# Side-chain replacements in a nanobody against a bacterial DUF6881 protein

The target is a bacterial DUF6881 domain-containing protein.

Target sequence: MTYLKVKWIHAYPNQPVLIYSELDHDRWELRKVEIFPDGRMLYADPEVEFKETGLSMEPLPSFEKIAADPEFEPEVISKAEFERIWAKATA

Starting nanobody, numbered sequentially along the chain: QVQLQESGGGLVQPGGSLRLSCAASGFTFSDYAMSWVRQAPGEGREWVSGISSSGGYIDYADSVKGRFTIARDNVKNTLYLLMDSLKSDDTAVYYCAKGSLLTSHLGLQGISSWGQGTQVTVSS

Backbone model:
């Protein structure tokens, strides 16, 4: 499992600014939390899908490709950090 | 430097067909999901269709299913929308829209850049 925290740099009020992802070994997204500029949190897993957020329909790009995009600042995080934000988003 | 240039709009009779194209530059087209979004006079934006970066996953709004076909050419960096069986309700400005690198869902969420739009008018 790989856990990502990605900062999305933009000025749009209706787009997420932080994206947390749980990835399997093939980089398929298993769980996701999106945090919006107003602090709203949306989440997705295989059983839950919101109209505004859902799991990726393809494997995520490599870390290097994400980091090369100037709109994104990716960071590999621990499982513990992901579980903390997941618990907060799903409470 | 993202540039999206739509073309192919015009005036067409009900039941007619049009093919929209969107030439993309200023980013690695094959890395991003792409969408078509339309806006009728006096209305909000309506997501029409989207296609994943590889083309392996495609989705449509219920209002256009069976009539519209989205496609992409990752060699020519071009997005297409084939519109058949056009109705007066399809009259709108159609925008090419670039999704984010981190595509989670085909829809309005995750759209980072928009084209200038091309007018489609279905005469009644």
């Amino acid at each position: 499992m790989t856990y990502l925290k990605v900062k999305w740099i933009h000025a749009y009020p209706n787009q997420p600014v932080l994206i947390y992802s749980e990835l399997d070994h093939d980089r398929w997204e298993l769980r996701k939390v999106e945090i919006f500029p107003d602090g709203r949190m949306l989440y997705a897993d295989p059983e839950v899908e919101f109209k505004e957020t859902g799991l990726s329909m393809e494997p995520l790009p490599s870390f290097e490709k994400i980091a090369a995009d100037p709109e994104f600042e990716p960071e590999v995080i621990s499982k513990a950090e992901f579980e903390r934000i997941w618990a907060k988003a799903t409470a | 430097q993202v540039q999206l240039q739509e073309s192919g709009g015009g005036l067409v009779q009900p039941g007619g067909s049009l093919r929209l194209s969107c030439a993309a530059s200023g980013f690695t087209f094959s890395d991003y999901a792409m969408s078509w979004v339309r806006q009728a006079p006096g209305e909000g934006r309506e997501w029409v269709s989207g296609i994943s970066s590889s083309g392996g996953y495609i989705d449509y709004a219920d209002s256009v299913k069976g009539r519209f076909t989205i496609a992409r050419d990752n060699v020519k960096n071009t997005l297409y929308l084939l519109m058949d069986s056009l109705k007066s309700d399809d009259t709108a400005v159609y925008y090419c829209a670039k999704g984010s690198l981190l595509t989670s869902h085909l829809g309005l969420q995750g759209i980072s850049s928009w084209g200038q739009g091309t007018q489609v008018t279905v005469s009644s």

All structures and outcomes here are computed predictions, and none has been checked by experiment.

1. Does changing binder tyrosine 57 to leucine leave predicted binding unchanged? No, it goes down. Tyr57, in CDR2, rests against target Met57, whereas the leucine variant cannot be placed reliably on the target. The broad aromatic ring may help steady this complex, and the parent sequence keeps it.

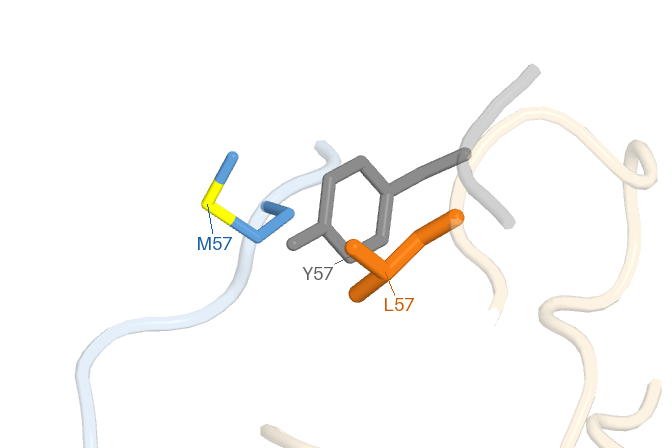
Binder tyrosine 57 to leucine beside target Met57, with the old side chain gray, the new one orange and the target blue. Here and below, any dashes link polar atoms that lie close in one sampled model; the text counts only contacts that most of the models share.

2. Is predicted binding worse or better with binder serine 100 to leucine? Worse. Ser100, in CDR3, lies against target Trp8, and with leucine no dependable bound structure emerges. The larger, branched side chain may fit poorly beside the tryptophan ring.

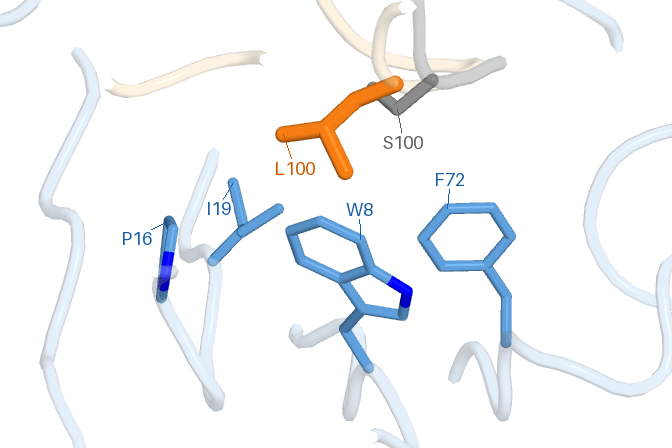
Binder serine 100 to leucine, with target Trp8, Pro16, Ile19 and Phe72.

3. Which tag fits the prediction for binder serine 100 to asparagine: better, worse or tie? Better, by a wide margin. Asn100 keeps the contact with target Trp8 and also reaches Phe72. Elsewhere, binder Tyr57 now meets target Glu58, and the backbone of binder Leu108 hydrogen-bonds to target Gln15. The compact, flat amide plausibly fits against both aromatic rings and helps seat CDR3. This variant becomes the parent sequence.

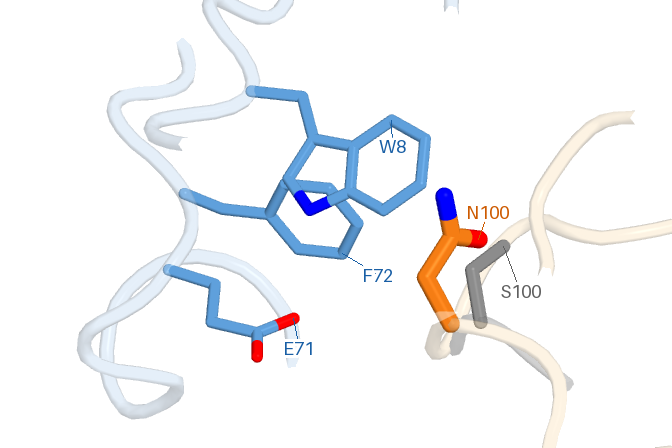
Binder serine 100 to asparagine, with target Trp8, Glu71 and Phe72.

4. What is the call on binder aspartate 59 to glutamine: keep, cut or indifferent? Indifferent; predicted binding is about flat. Neither residue makes a lasting target contact from this CDR2 position, which may be why the charge matters little. Binder Tyr57 loses touch with target Glu58 at no evident cost. The parent sequence retains Asp59.

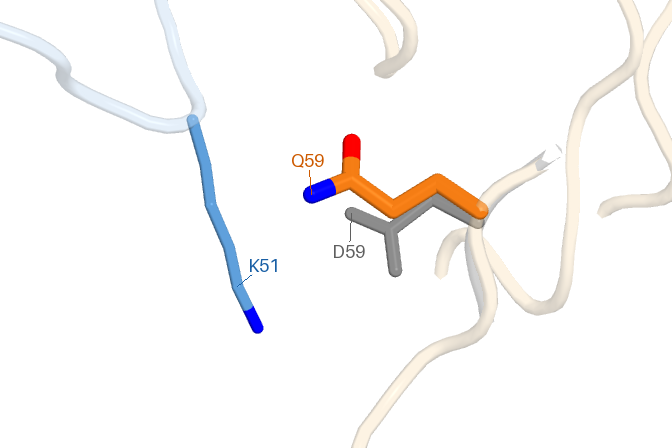
Binder aspartate 59 to glutamine, with target Lys51.

5. Is changing binder asparagine 100 to lysine expected to gain or lose affinity? It is expected to lose a great deal. Asn100 sits against target Trp8 and Phe72, while the lysine variant has no trustworthy placement. A long, charged side chain is probably hard to accommodate there, since burying a charge means stripping away its water.

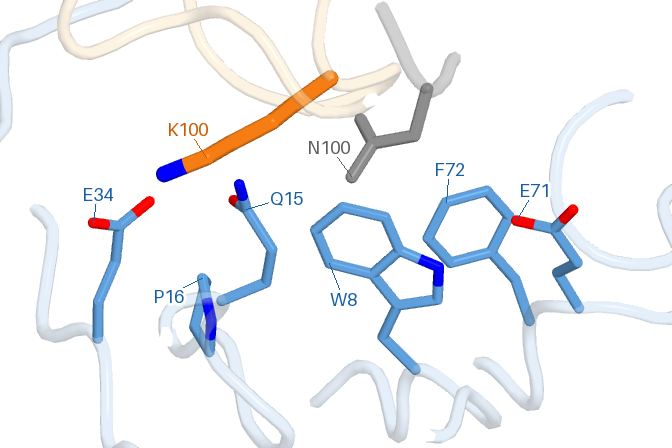
Binder asparagine 100 to lysine, with target Trp8, Glu34, Glu71 and Phe72.

6. With Asn100 in place, is binder tyrosine 57 to leucine a predicted upgrade? No, more of a sidegrade. Leucine touches target Met57 and Glu58 as tyrosine does. Binder Ser53 and Ser54 lose their hydrogen bonds to that glutamate, while binder Ser104 comes to lie against it. The same replacement hurts in trial 1, so a better-seated CDR3 may make the ring less necessary. Tyr57 stays.

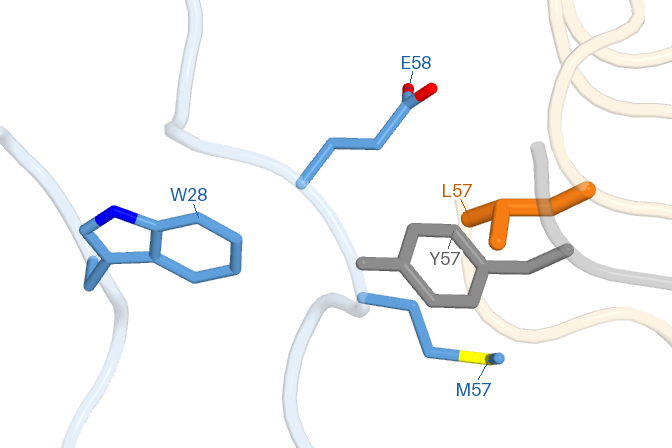
Binder tyrosine 57 to leucine, with target Trp28, Met57 and Glu58.

7. Does binder asparagine 100 to alanine leave modelled binding unchanged? No, it drops sharply. Alanine still touches target Trp8 and Phe72, but the backbones of binder Leu108 and Gly110 let go of target Gln15, and binder Gln109 loses its hydrogen bond to target Thr53. New packing of binder Asp31 on target Lys65 and binder Leu102 on target Pro61 does not compensate. Asparagine seems to support the shape of the wider loop.

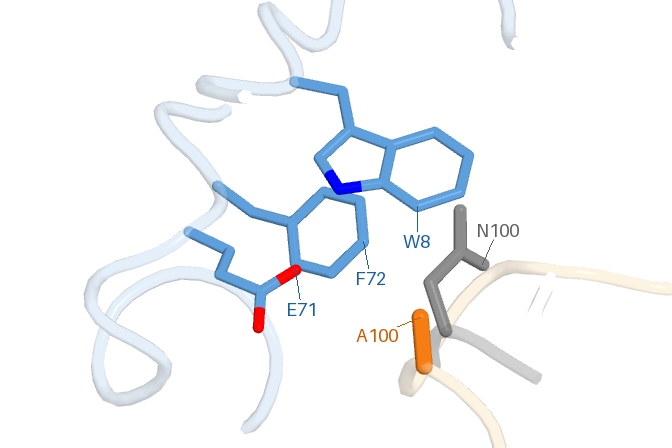
Binder asparagine 100 to alanine, with target Trp8, Glu71 and Phe72.

8. Is computed binding worse or better with binder glutamine 109 to proline? Worse. In CDR3, Gln109 leans on target Phe36 and hydrogen-bonds to target Thr53 and the Glu52 backbone. Proline only rests against Glu52. Its short ring cannot donate a hydrogen bond and may also constrain the loop awkwardly.

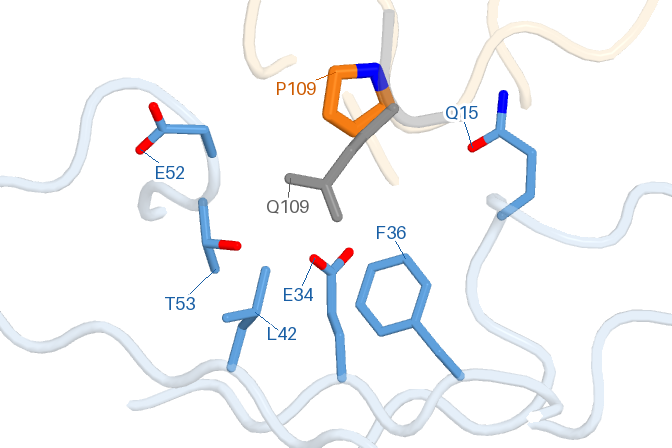
Binder glutamine 109 to proline, with target Phe36, Glu52 and Thr53.

9. Is binder leucine 101 to phenylalanine predicted to be better, worse or a tie? Worse. Leu101, in CDR3, nestles among target Pro61, Phe72 and the helix residues Lys65 and Ile66. Phenylalanine keeps these partners except Phe72, suggesting that its rigid ring fits less well. Added backbone hydrogen bonds, from binder Ser53 to target Glu58 and binder Leu102 to target Lys32, do not rescue it.

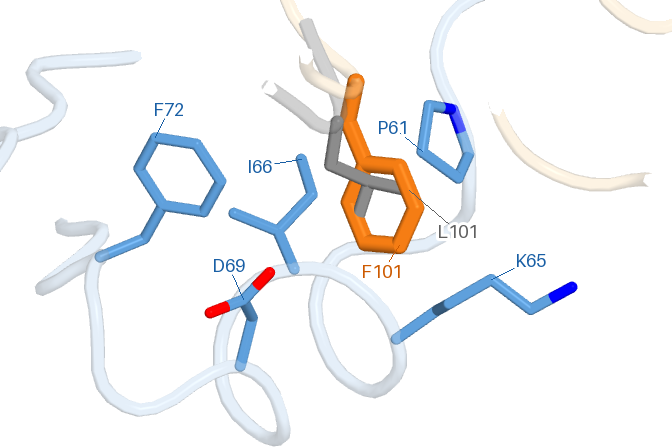
Binder leucine 101 to phenylalanine, with target Pro61, Lys65, Ile66 and Phe72.

10. Keep, cut or indifferent: what is the call on binder leucine 101 to asparagine? Cut; predicted binding worsens greatly. Leucine covers the largely nonpolar patch around target Pro61, Ile66 and Phe72, and with asparagine no convincing complex is found. The two side chains are similar in size, so polarity is the likely problem.

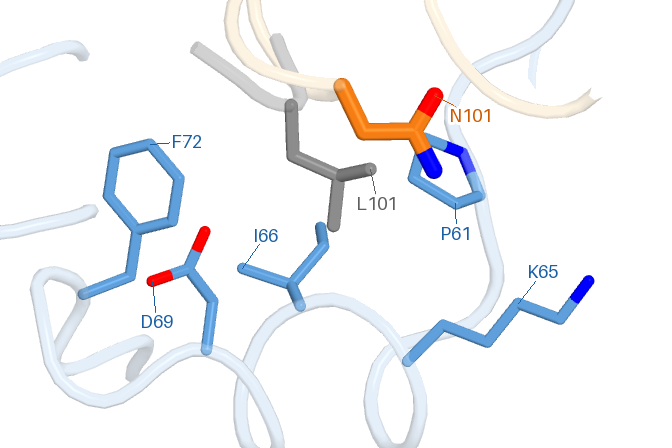
Binder leucine 101 to asparagine, with target Pro61, Lys65, Ile66 and Phe72.

11. Is the binder glycine 110 to tyrosine variant likely to gain or lose affinity? It is predicted to lose affinity. Tyrosine lies against target Glu34 and hydrogen-bonds to it and Thr53, but glycine's backbone bond to target Gln15 disappears. Binder Gln109 also loses its bond to target Thr53, and binder Tyr57 its contact with target Glu58. The added bulk may displace this stretch of CDR3.

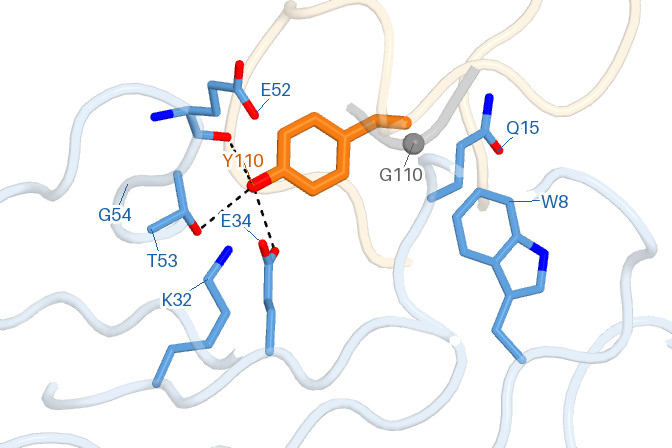
Binder glycine 110 to tyrosine, with target Gln15, Glu34 and Thr53.

12. Is binder serine 112 to aspartate an upgrade? No, it is a predicted downgrade. This CDR3 position keeps its backbone hydrogen bond to target Tyr12, but the new carboxylate sits close to target Glu71. Repulsion between the negative charges is the probable cause.

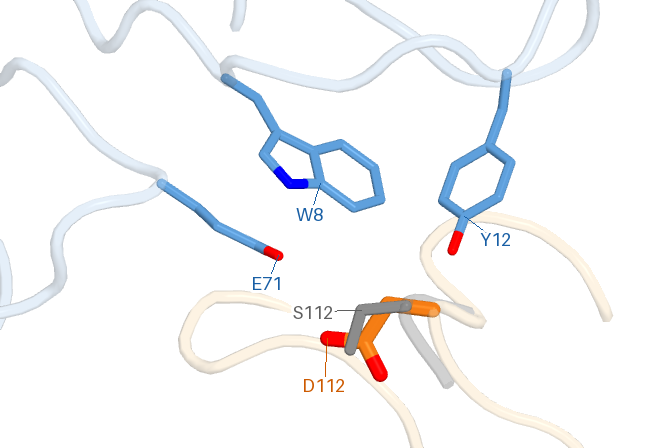
Binder serine 112 to aspartate, with target Trp8, Tyr12 and Glu71.

13. Does binder isoleucine 111 to leucine leave predicted binding unchanged? No, it falls. Both residues bond to target Gln15 through the CDR3 backbone, so the direct contact does not explain the result. Binder Gln109 loses its bond to target Thr53 and binder Tyr57 slips off target Glu58, hinting that the replacement shifts how the binder sits.

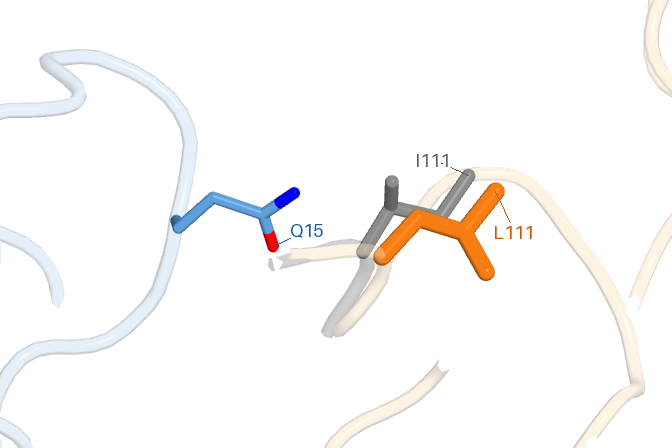
Binder isoleucine 111 to leucine, with target Gln15.

14. Is modelled binding worse or better with binder asparagine 100 to valine? Much worse. Valine touches target Trp8 but misses Phe72. Other contacts reshuffle: among them, a backbone bond to target Gln15 passes from binder Leu108 to Gln109, and the bond to the target Glu52 backbone passes from binder Gln109 to His105. Like alanine, valine seems unable to hold the loop as asparagine does.

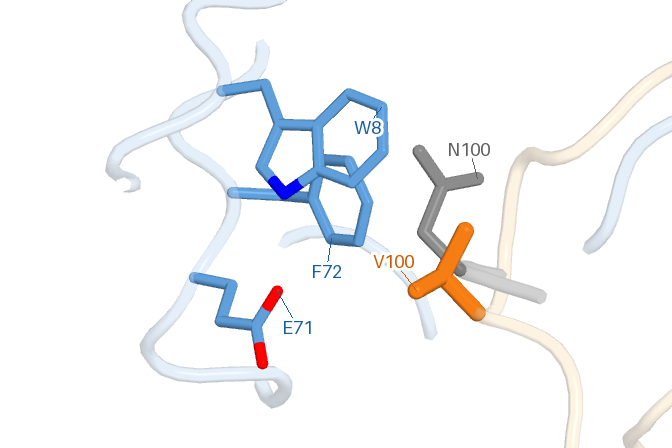
Binder asparagine 100 to valine, with target Trp8, Glu71 and Phe72.

15. Which tag suits the prediction for binder glutamine 109 to isoleucine: better, worse or tie? Better. Isoleucine gives up glutamine's hydrogen bonds, keeps the contact with target Phe36 and adds packing against target Pro16, Glu52 and Thr53. Broad nonpolar contact appears to be worth more here than those bonds, while proline in trial 8 supplies neither. Ile109 joins the parent sequence.

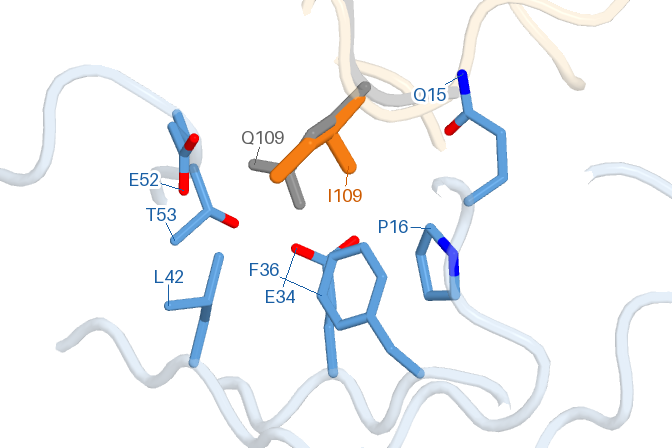
Binder glutamine 109 to isoleucine, with target Pro16, Phe36, Glu52 and Thr53.

16. What is the call on binder isoleucine 111 to glutamine: keep, cut or indifferent? Cut; predicted binding is far weaker. The backbone bond to target Gln15 survives, so the contacts leave the loss unexplained. Since leucine also does worse, isoleucine's shape and nonpolar character may both help brace the loop.

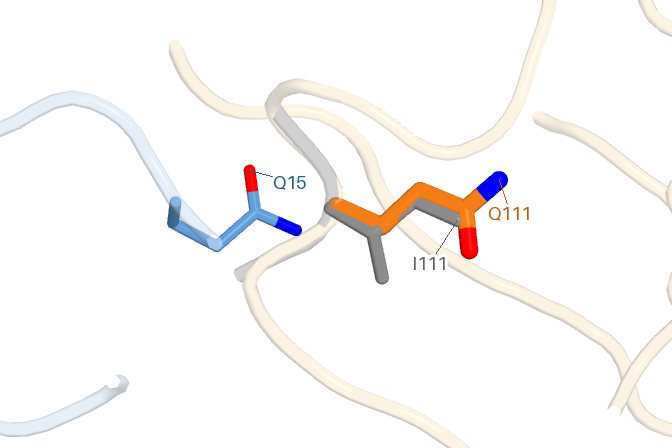
Binder isoleucine 111 to glutamine, with target Gln15.

The best design carries serine 100 to asparagine and glutamine 109 to isoleucine. It is predicted to bind far better than the starting nanobody, with moderate confidence in the modelled interface.

Final sequence: QVQLQESGGGLVQPGGSLRLSCAASGFTFSDYAMSWVRQAPGEGREWVSGISSSGGYIDYADSVKGRFTIARDNVKNTLYLLMDSLKSDDTAVYYCAKGNLLTSHLGLIGISSWGQGTQVTVSS

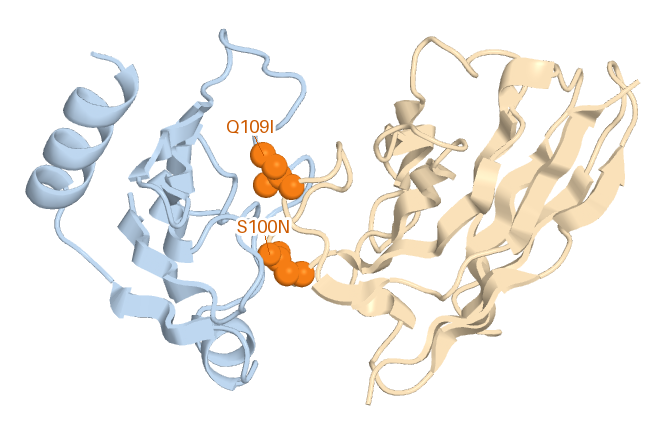
The final complex, with the target pale blue, the binder pale orange and the replaced side chains, Asn100 and Ile109, as orange spheres.

The predictions favor a binder whose CDR3 covers the target's aromatic and aliphatic surface with moderately sized side chains. Against target Trp8 and Phe72, binder position 100 prefers asparagine to every alternative tried. Position 101 favors leucine beside target Pro61, Lys65 and Phe72, and position 109 favors isoleucine against target Pro16 and Phe36. Binder Leu102, never varied, adds packing on target Val6, Ile19, Leu60, Ile66 and Phe72.

The backbones of binder Leu108, Gly110 and Ile111 hold target Gln15, and the predictions favor keeping that glycine and isoleucine. Outside CDR3, binder Asp31 pairs with target Lys65, binder Ser52, Ser53 and Ser54 bond to target Glu58, and binder Tyr57 covers target Met57. With Asn100 present, the binder tolerates leucine at 57 or glutamine at 59, without gain. The predictions argue against a charged or purely aliphatic side chain at binder position 100, a polar or aromatic one at 101, proline at 109, bulk at 110, and a negative charge at 112, next to target Glu71.